Our target is a ryanodine receptor Ryr domain-containing protein from the bacterium Desulfonema ishimotonii, or possibly one domain of it.

Target sequence: MKKITVEQAARSFHQHLKAFRESLGDYTLPDWEETTKHNREMGVRFVRYTLANQSITPESHHEKWVANMAKRGWRHGNERNPDKKTHPCMVPWEDLPYHEQAKTVLMIATVNILRPMICDDEEDDEGATAEGGAEEPQSPRPNGNYNSLGRMNVKHMYVTNFM

The site is a patch of helices and loops, and we approach it with a nanobody.

Starting nanobody: QVQLVESGGGLVQAGGSLRLSCAASGSTISDYVMGWYRQAPGKQRELVAAIGFAGKTHYADSVKGRFTISRDNAKNTVYLQMNSLKPGDTAVYYCNLNPGDYFGLGDYWGQGTQVTVSS

In silico complex, binder last:
């Protein structure tokens, strides 16, 4: 079976998610090669988390993301507002709009399909304790501004995880 | 607090040109994917143009070849140059800043600027 790296798996779900978002009129996710270093690292962390947690479901992933955001002081609000730390997706899974549920379903499904092909010998997993894409727009993050742990002041984040 | 202020809208005859500007404060635009959206009466808001961190652009099919998005990070401003305007381009135009991440909800939006194209 042909092997791929964790980064190649992350690129795959990123490009699939991009295509899905564009089908809904959302062109705000750049190509993998054009996005920030921070966002690529979050994608790699998502793959590693999903590989390590074989029983993960879209619902359980969402619940963990909500919990991690809450630990960082975020709460539900109708608009994403980093100053107030509100995010519209901080709701129970069953209250999440279907198209938002579908994003998580797609990301996990892509990793699970690729799972037999993924090689574990990548070693950039410092602090793979948790943080996911939705993140909070922490500080603005030009490429190269990450600390050596691959995250922008996200020690508070899930750590663990995808963010 | 991030704030976006659009300007440059107005009334123009078909075939004319306008340049929209969106000045940001409270954060640097270099950390965001920038976009212009429009909403005509009775229609849903639609993407017009987007520009990524490295300057790669995307345009709606209806505006390709006529509109150009650009960003000036030093002035913290994004622009939409609109040429060969048609009455169908009449809409409120909104500037958008998005962190370009996996959960793209919760963008920053401007209040909008009206563009009206007369026949």
């Amino acid at each position: 079976m042909k092997k791929i790296t964790v980064e190649q798996a992350a690129r795959s779900f990123h490009q699939h998610l991009k295509a899905f978002r564009e089908s809904l009129g959302d062109y705000t996710l750049p190509d993998w090669e054009e996005t920030t270093k921070h966002n690529r690292e979050m994608g790699v962390r998502f793959v590693r988390y999903t590989l390590a947690n074989q029983s993960i479901t879209p619902e359980s992933h969402h619940e963990k993301w909500v919990a991690n955001m809450a630990k960082r002081g975020w709460r539900h609000g109708n608009e994403r507002n980093p100053d107030k730390k509100t995010h519209p997706c901080m709701v129970p899974w069953e209250d999440l709009p279907y198209h938002e549920q579908a994003k998580t379903v797609l990301m996990i499904a892509t990793v699970n399909i690729l799972r037999p092909m993924i090689c574990d010998d990548e070693e950039d997993d410092e602090g793979a304790t948790a943080e996911g894409g939705a993140e909070e727009p922490q500080s603005p993050r030009p490429n190269g501004n990450y600390n050596s742990l691959g995250r922008m002041n996200v020690k508070h984040m899930y750590v663990t995880n995808f963010m | 607090q991030v704030q976006l202020v659009e300007s440059g809208g107005g009334l123009v005859q078909a075939g004319g040109s306008l340049r929209l500007s969106c000045a940001a404060s409270g954060s640097t635009i270099s950390d965001y994917v920038m976009g212009w959206y429009r909403q005509a009466p009775g229609k849903q808001r639609e993407l017009v143009a987007a520009i990524g961190f490295a300057g790669k652009t995307h345009y709606a099919d209806s505006v390709k070849g006529r509109f150009t998005i650009s960003r000036d990070n030093a002035k913290n401003t994004v622009y939409l140059q609109m040429n060969s305007l048609k009455p169908g381009d009449t809409a409120v135009y909104y500037c958008n800043l998005n962190p370009g991440d996996y959960f793209g909800l919760g963008d920053y939006w401007g209040q909008g600027t009206q563009v009206t194209v007369s026949s």

Every structure and outcome here is computed; none comes from an experiment. Numbering runs sequentially along each chain, without an antibody scheme.

At the start, the nanobody's CDR3 loop reaches target helix residues such as H14, R21 and N39, while CDR2 lies along the target loop from Y27 to D31. We compare each mutant with the reference, the best design so far.

## Mutant 1: D101N + Y102H

We begin in CDR3, where both residues hydrogen-bond through their backbones to target R21. Our Y102 also nestles among target F13, L17, L29 and M107, and bonds to target H14 and N39. The pair is expected to hurt. No reliable pose emerges; perhaps histidine suits this pocket poorly, or the lost negative charge matters.

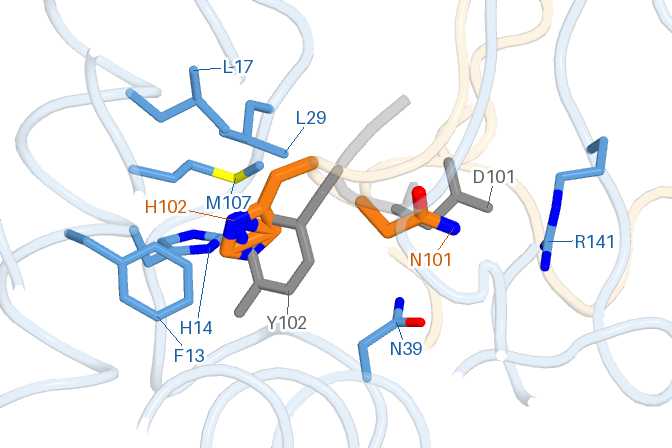
Y102H + D101N near target F13, H14 and L17, with old side chains gray, new ones orange and target residues blue. These views use one predicted model apiece and draw its polar contacts as dashes; only those that persist from model to model count as bonds in the text.

## Mutant 2: P99L + F103L + L105R

Still in CDR3, P99 rests on target R80, F103 only grazes the target, and L105 meets target P88, C89 and E100. This mutant is expected to be a stronger binder and becomes the reference.

The pose shifts. Our R105 forms a salt bridge with target E100 and lies against target W65, H87 and C89. Our L103 meets target K103 and M107, L99 meets target P137, and D107 gains a backbone bond to target R80. Pairing an acidic neighbour with arginine plausibly helps, though the three substitutions share the credit.

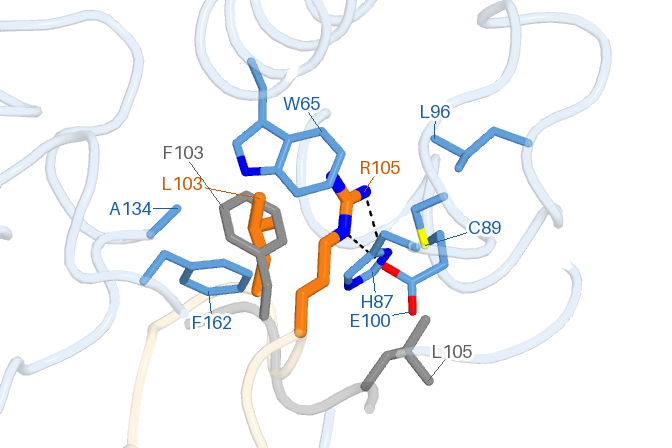
L105R + F103L beside target W65, H87, C89 and E100.

## Mutant 3: G26L + D31T + R105Y

In CDR1, G26 and D31 scarcely reach the target, while our R105 holds the salt bridge. By the model, binding becomes far less likely. The pose is uncertain, but a reasonable suspect is tyrosine, which cannot replace arginine's charge.

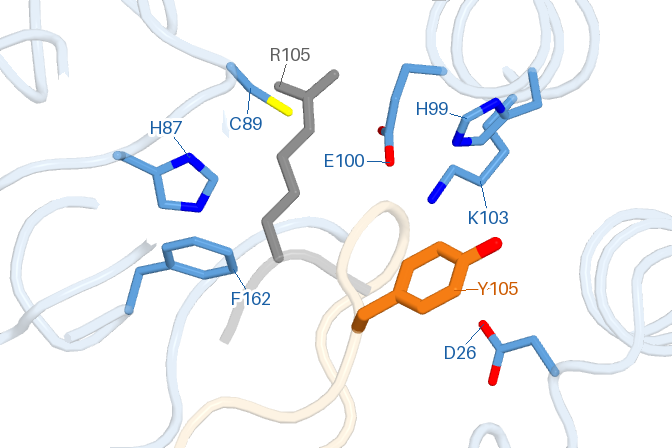
R105Y, laid onto the reference pose, near target H87, C89 and E100.

## Mutant 4: S27V + D101S + R105S

CDR1's S27 brushes target R141, our D101 contacts target R21 and F162, and our R105 pairs with target E100. These substitutions are predicted to be very harmful. No dependable pose results, possibly because serine offers neither arginine's reach nor its charge.

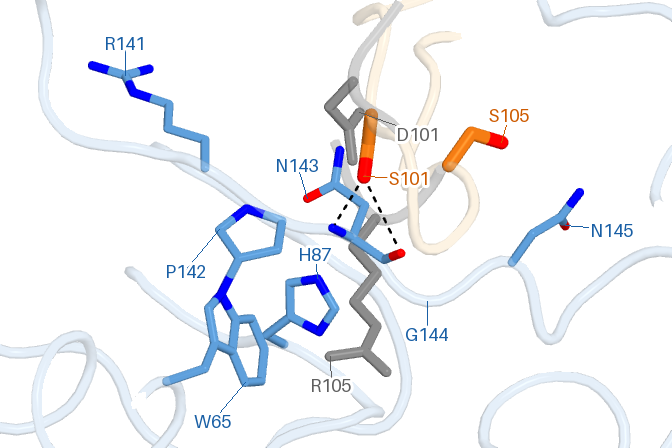
R105S + D101S with target W65, H87 and R141.

## Mutant 5: Y32H + N98K

Y32, in CDR1, skims target Q138, S139 and R141; N98, in CDR3, hydrogen-bonds to target T28. We expect a much weaker binder from this pair. The model cannot place it securely. A long, charged lysine may fit badly where asparagine makes a close polar contact.

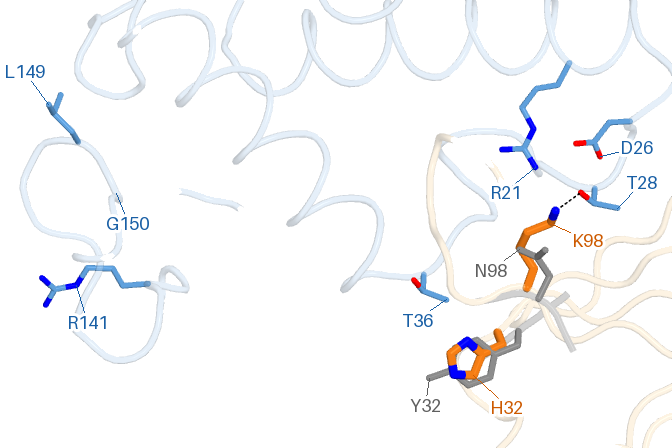
Y32H + N98K with target R21, D26 and T28.

## Mutant 6: S27V + Y108R

Our S27 lightly touches target R141, while Y108, at the end of CDR3, leans on target P82 and bonds to the backbone of target M163. The change is expected to hurt badly, leaving the pose in doubt. Losing an aromatic ring against proline could explain it, but S27V is never tested alone.

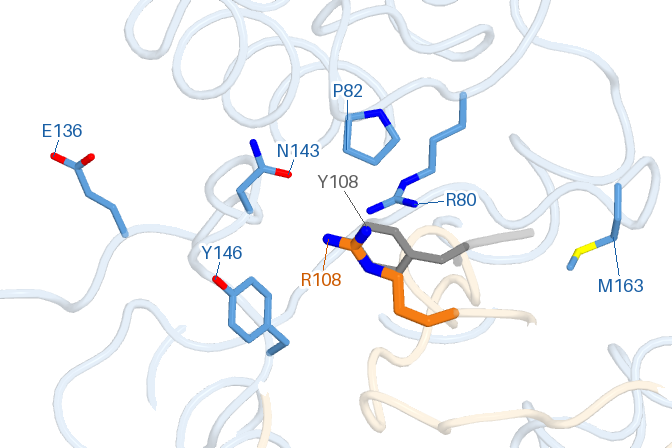
Y108R near target R80, P82 and M163.

## Mutant 7: L103F + R105A

Our L103 sits against target K103 and M107, and our R105 bridges to target E100. This mutant is far less likely to bind, by the model. It has no trustworthy pose, and removing arginine is again a likely cause, though always alongside other substitutions.

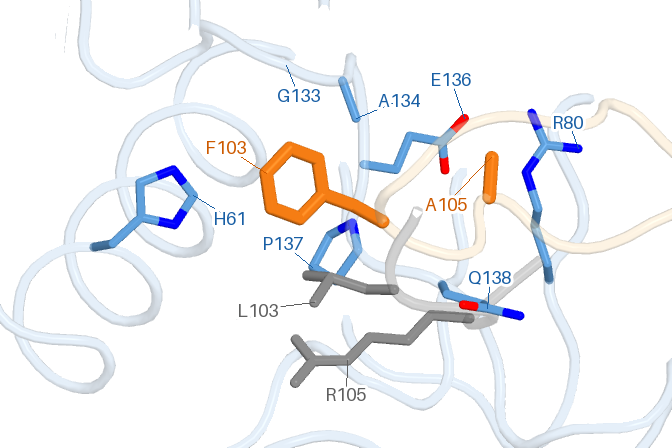
L103F + R105A with target H61, R80 and A134.

## Mutant 8: D31S + L99W

The nanobody's D31 just reaches target T36 and N147, and its L99 rests on target P137. The prediction is that the pair is harmful. Tryptophan might crowd CDR3, but without a settled pose, contacts cannot tell us.

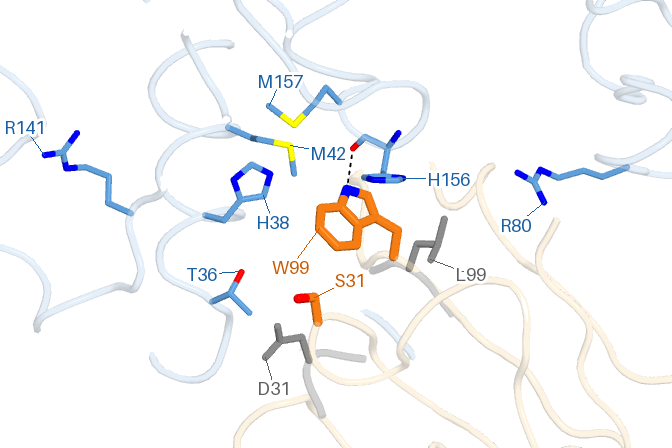
L99W + D31S with target T36, H38 and R80.

## Mutant 9: A50S + D101E

A50, in CDR2, grazes target Y27; our D101 bonds to target R21 and touches target F162. Together the substitutions are expected to help, and we carry both forward.

Our S50 remains in light contact, and E101 keeps the backbone bond. As the pose shifts, hydrogen bonds to target T28 and H14 disappear, so the contacts do not explain the gain.

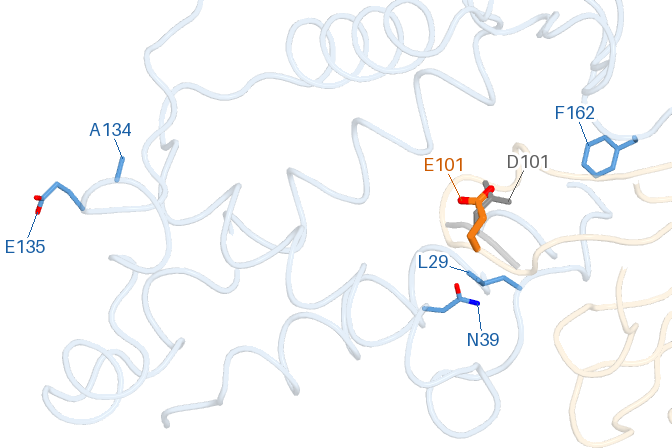
D101E near target L29, N39 and F162.

## Mutant 10: F53I + G106E

CDR2's F53 covers target P30, T35 and T36, while CDR3's G106 hardly touches target R80. The result is expected to be a weaker binder. Isoleucine keeps only target P30, and glutamate merely brushes target R72 and R80. The lost ring coverage may outweigh a restored bond to target H14.

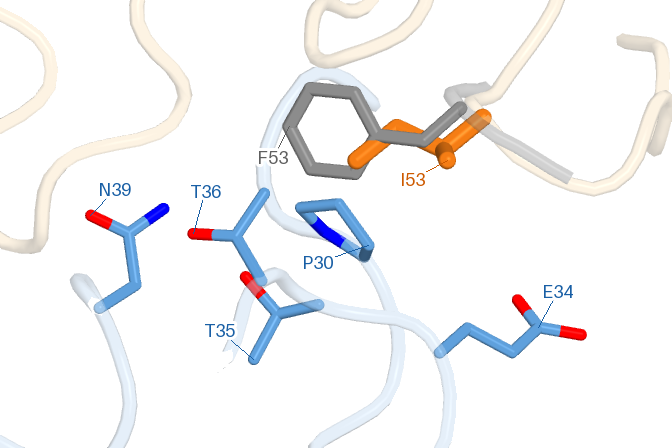
F53I beside target P30, T35 and T36.

## Mutant 11: M34V

M34, in CDR1, has no lasting contact with the target. Valine here is predicted to be helpful and joins the reference. It makes no steady contact either, but our A54 now meets target E34, and our Y102 regains its bond to target H14. The effect is presumably indirect, perhaps through the packing beneath the loops.

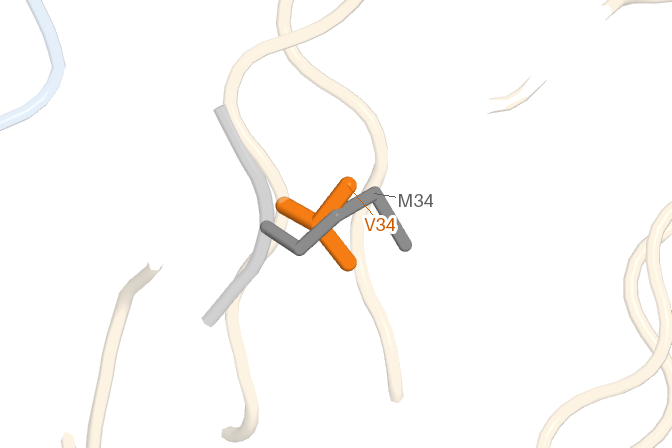
M34V, with no target residue close enough to draw.

## Mutant 12: S50E + F53W + G100N

Our S50 skims target Y27, F53 lies on target P30 and T36, and the backbone of CDR3's G100 bonds to target N39. The model makes this mutant much less likely to bind and finds no convincing pose. All three side chains grow, so crowding is plausible.

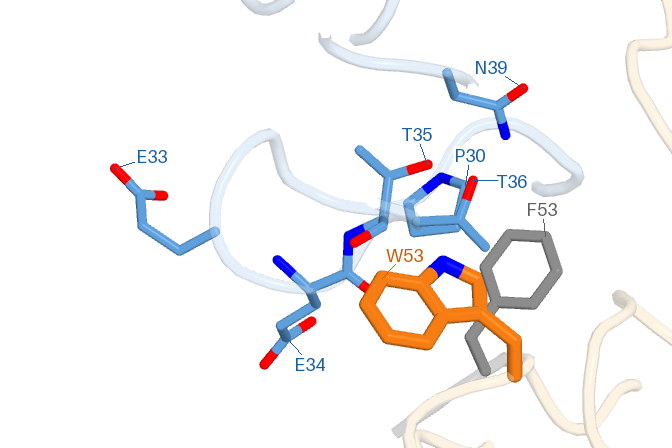
F53W, laid onto the reference pose, near target P30, T35 and T36.

## Mutant 13: S50I + Y102E

Our S50 makes only glancing contact with target Y27, while Y102 fills the pocket around target F13, H14 and L17. This pair is expected to help, giving us a new reference.

Isoleucine settles against target Y27 and T28, and our L103 picks up target M107 while leaving target W65. Glutamate reaches less of the pocket but keeps the bonds to target H14 and R21. Its negative charge may suit those neighbours.

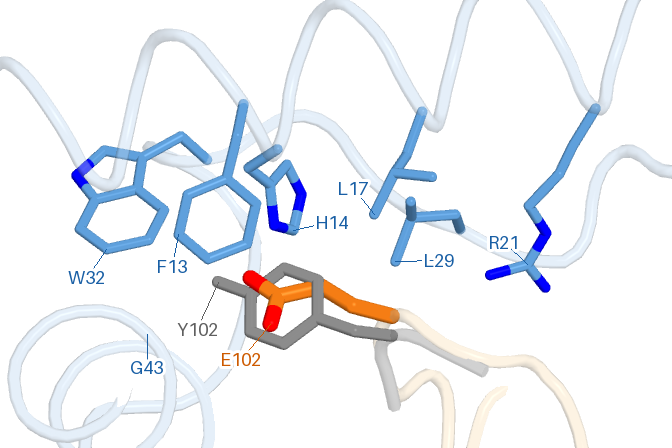
Y102E among target F13, H14, L17 and R21.

## Mutant 14: F53I

Now this substitution comes alone, with our F53 spanning target P30, T35 and T36. It is predicted to be very harmful. The nanobody adopts a different pose, where I53 makes backbone bonds to target E34 but leaves target P30. The ring on proline probably helps set the binder's orientation.

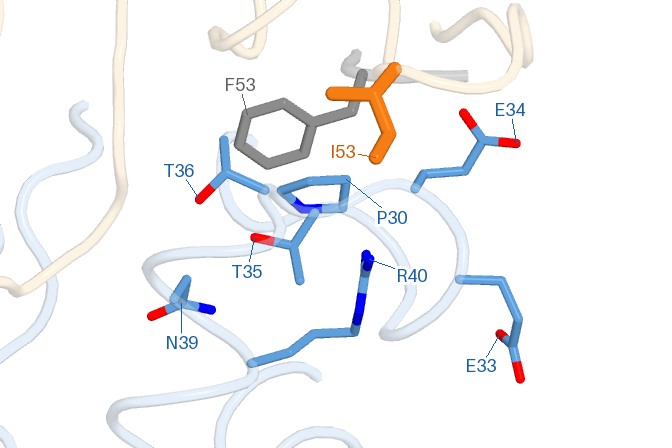
F53I with target P30, E34 and T36.

## Mutant 15: E102Y

Our E102 occupies the pocket, bonded to target H14 and R21. Restoring tyrosine is expected to hurt. It adds contacts with target M42, G43 and M107, among others, although our I50 loses target Y27. This isolates glutamate's advantage and suggests that charge matters more here than filling space.

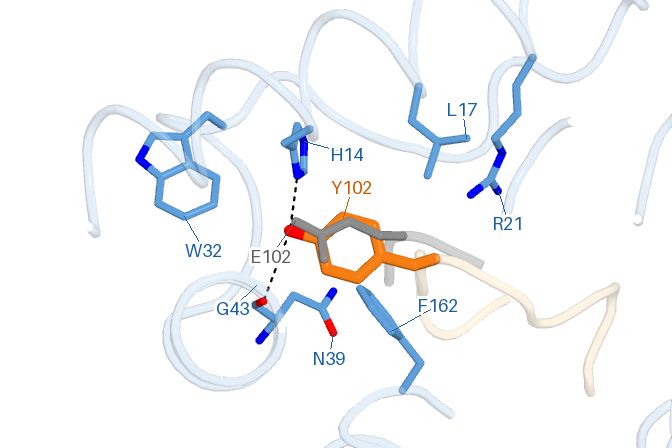
E102Y near target H14, R21 and N39.

## Mutant 16: E101D + E102Y

Both CDR3 glutamates bond through their backbones to target R21, and E102 also bonds to target H14. Reverting both gives a predicted weaker binder. Those bonds survive, but the pose shifts and our L103 loses target M107. The missing charge in the pocket may again contribute.

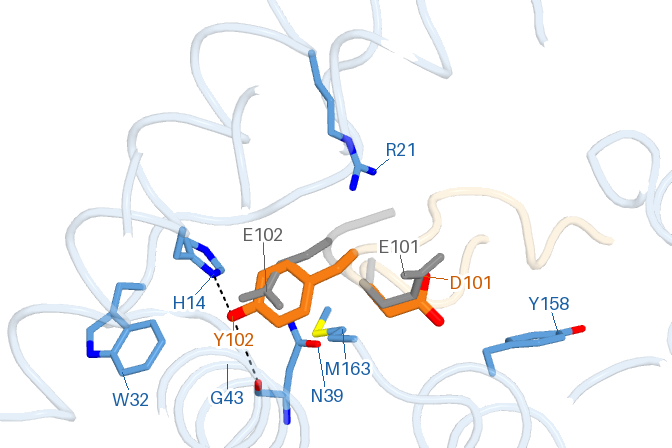
E102Y + E101D near target H14, R21 and N39.

## Mutant 17: G100W

Our G100 uses its backbone to bond to target N39. Tryptophan here is expected to hurt severely, and no credible pose remains. This stretch of CDR3 probably needs glycine's small size or backbone flexibility.

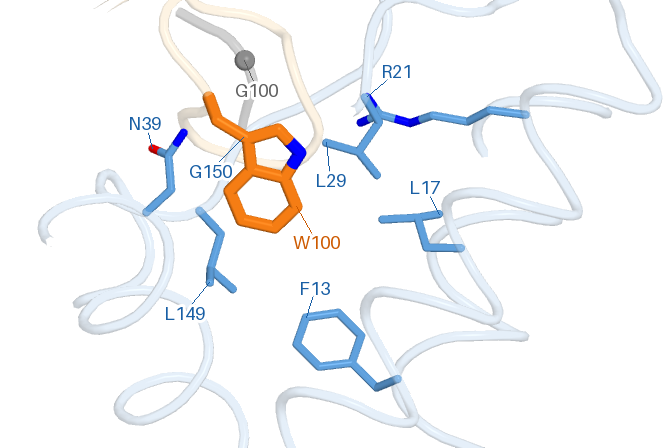
G100W with target L17, R21 and N39.

## The design and its interface

The best design is mutant 13, which by the model is far more likely to bind than the start and has a confidently predicted interface. It carries M34V + A50I + P99L + D101E + Y102E + F103L + L105R.

Final nanobody: QVQLVESGGGLVQAGGSLRLSCAASGSTISDYVVGWYRQAPGKQRELVAIIGFAGKTHYADSVKGRFTISRDNAKNTVYLQMNSLKPGDTAVYYCNLNLGEELGRGDYWGQGTQVTVSS

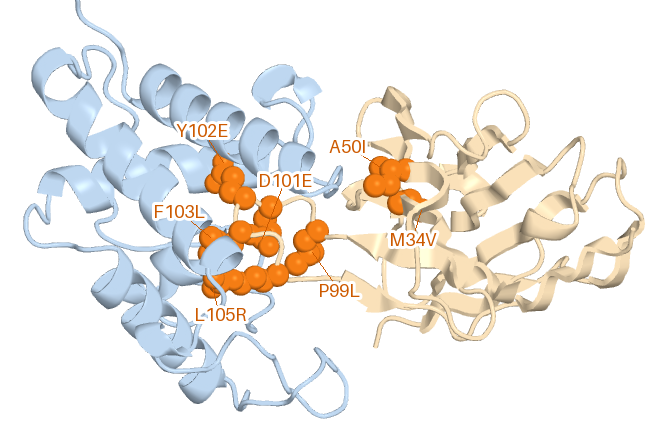
The final complex, with the target pale blue, the binder pale orange and side chains that differ from the start as orange spheres.

So what does this target want? In CDR3, the predictions favor matched charges: glutamate at 102 beside target H14 and R21, arginine at 105 against target E100, and aspartate at 107 against target R80. Around these, the binder's L103 rests on target M107 and its Y108 on target P82, while G100 and E101 supply backbone bonds.

Along the target loop, they favor hydrophobic cover: isoleucine at binder position 50 on target Y27 and T28, and phenylalanine at 53 on target P30. Nearby, the binder's K56 pairs with target D31, and its V34 seems to help indirectly.

They argue against bulk at binder position 100, isoleucine at 53 and tyrosine in place of E102. On the less direct evidence of combined substitutions, they also discourage giving up the binder's R105, N98 or Y108.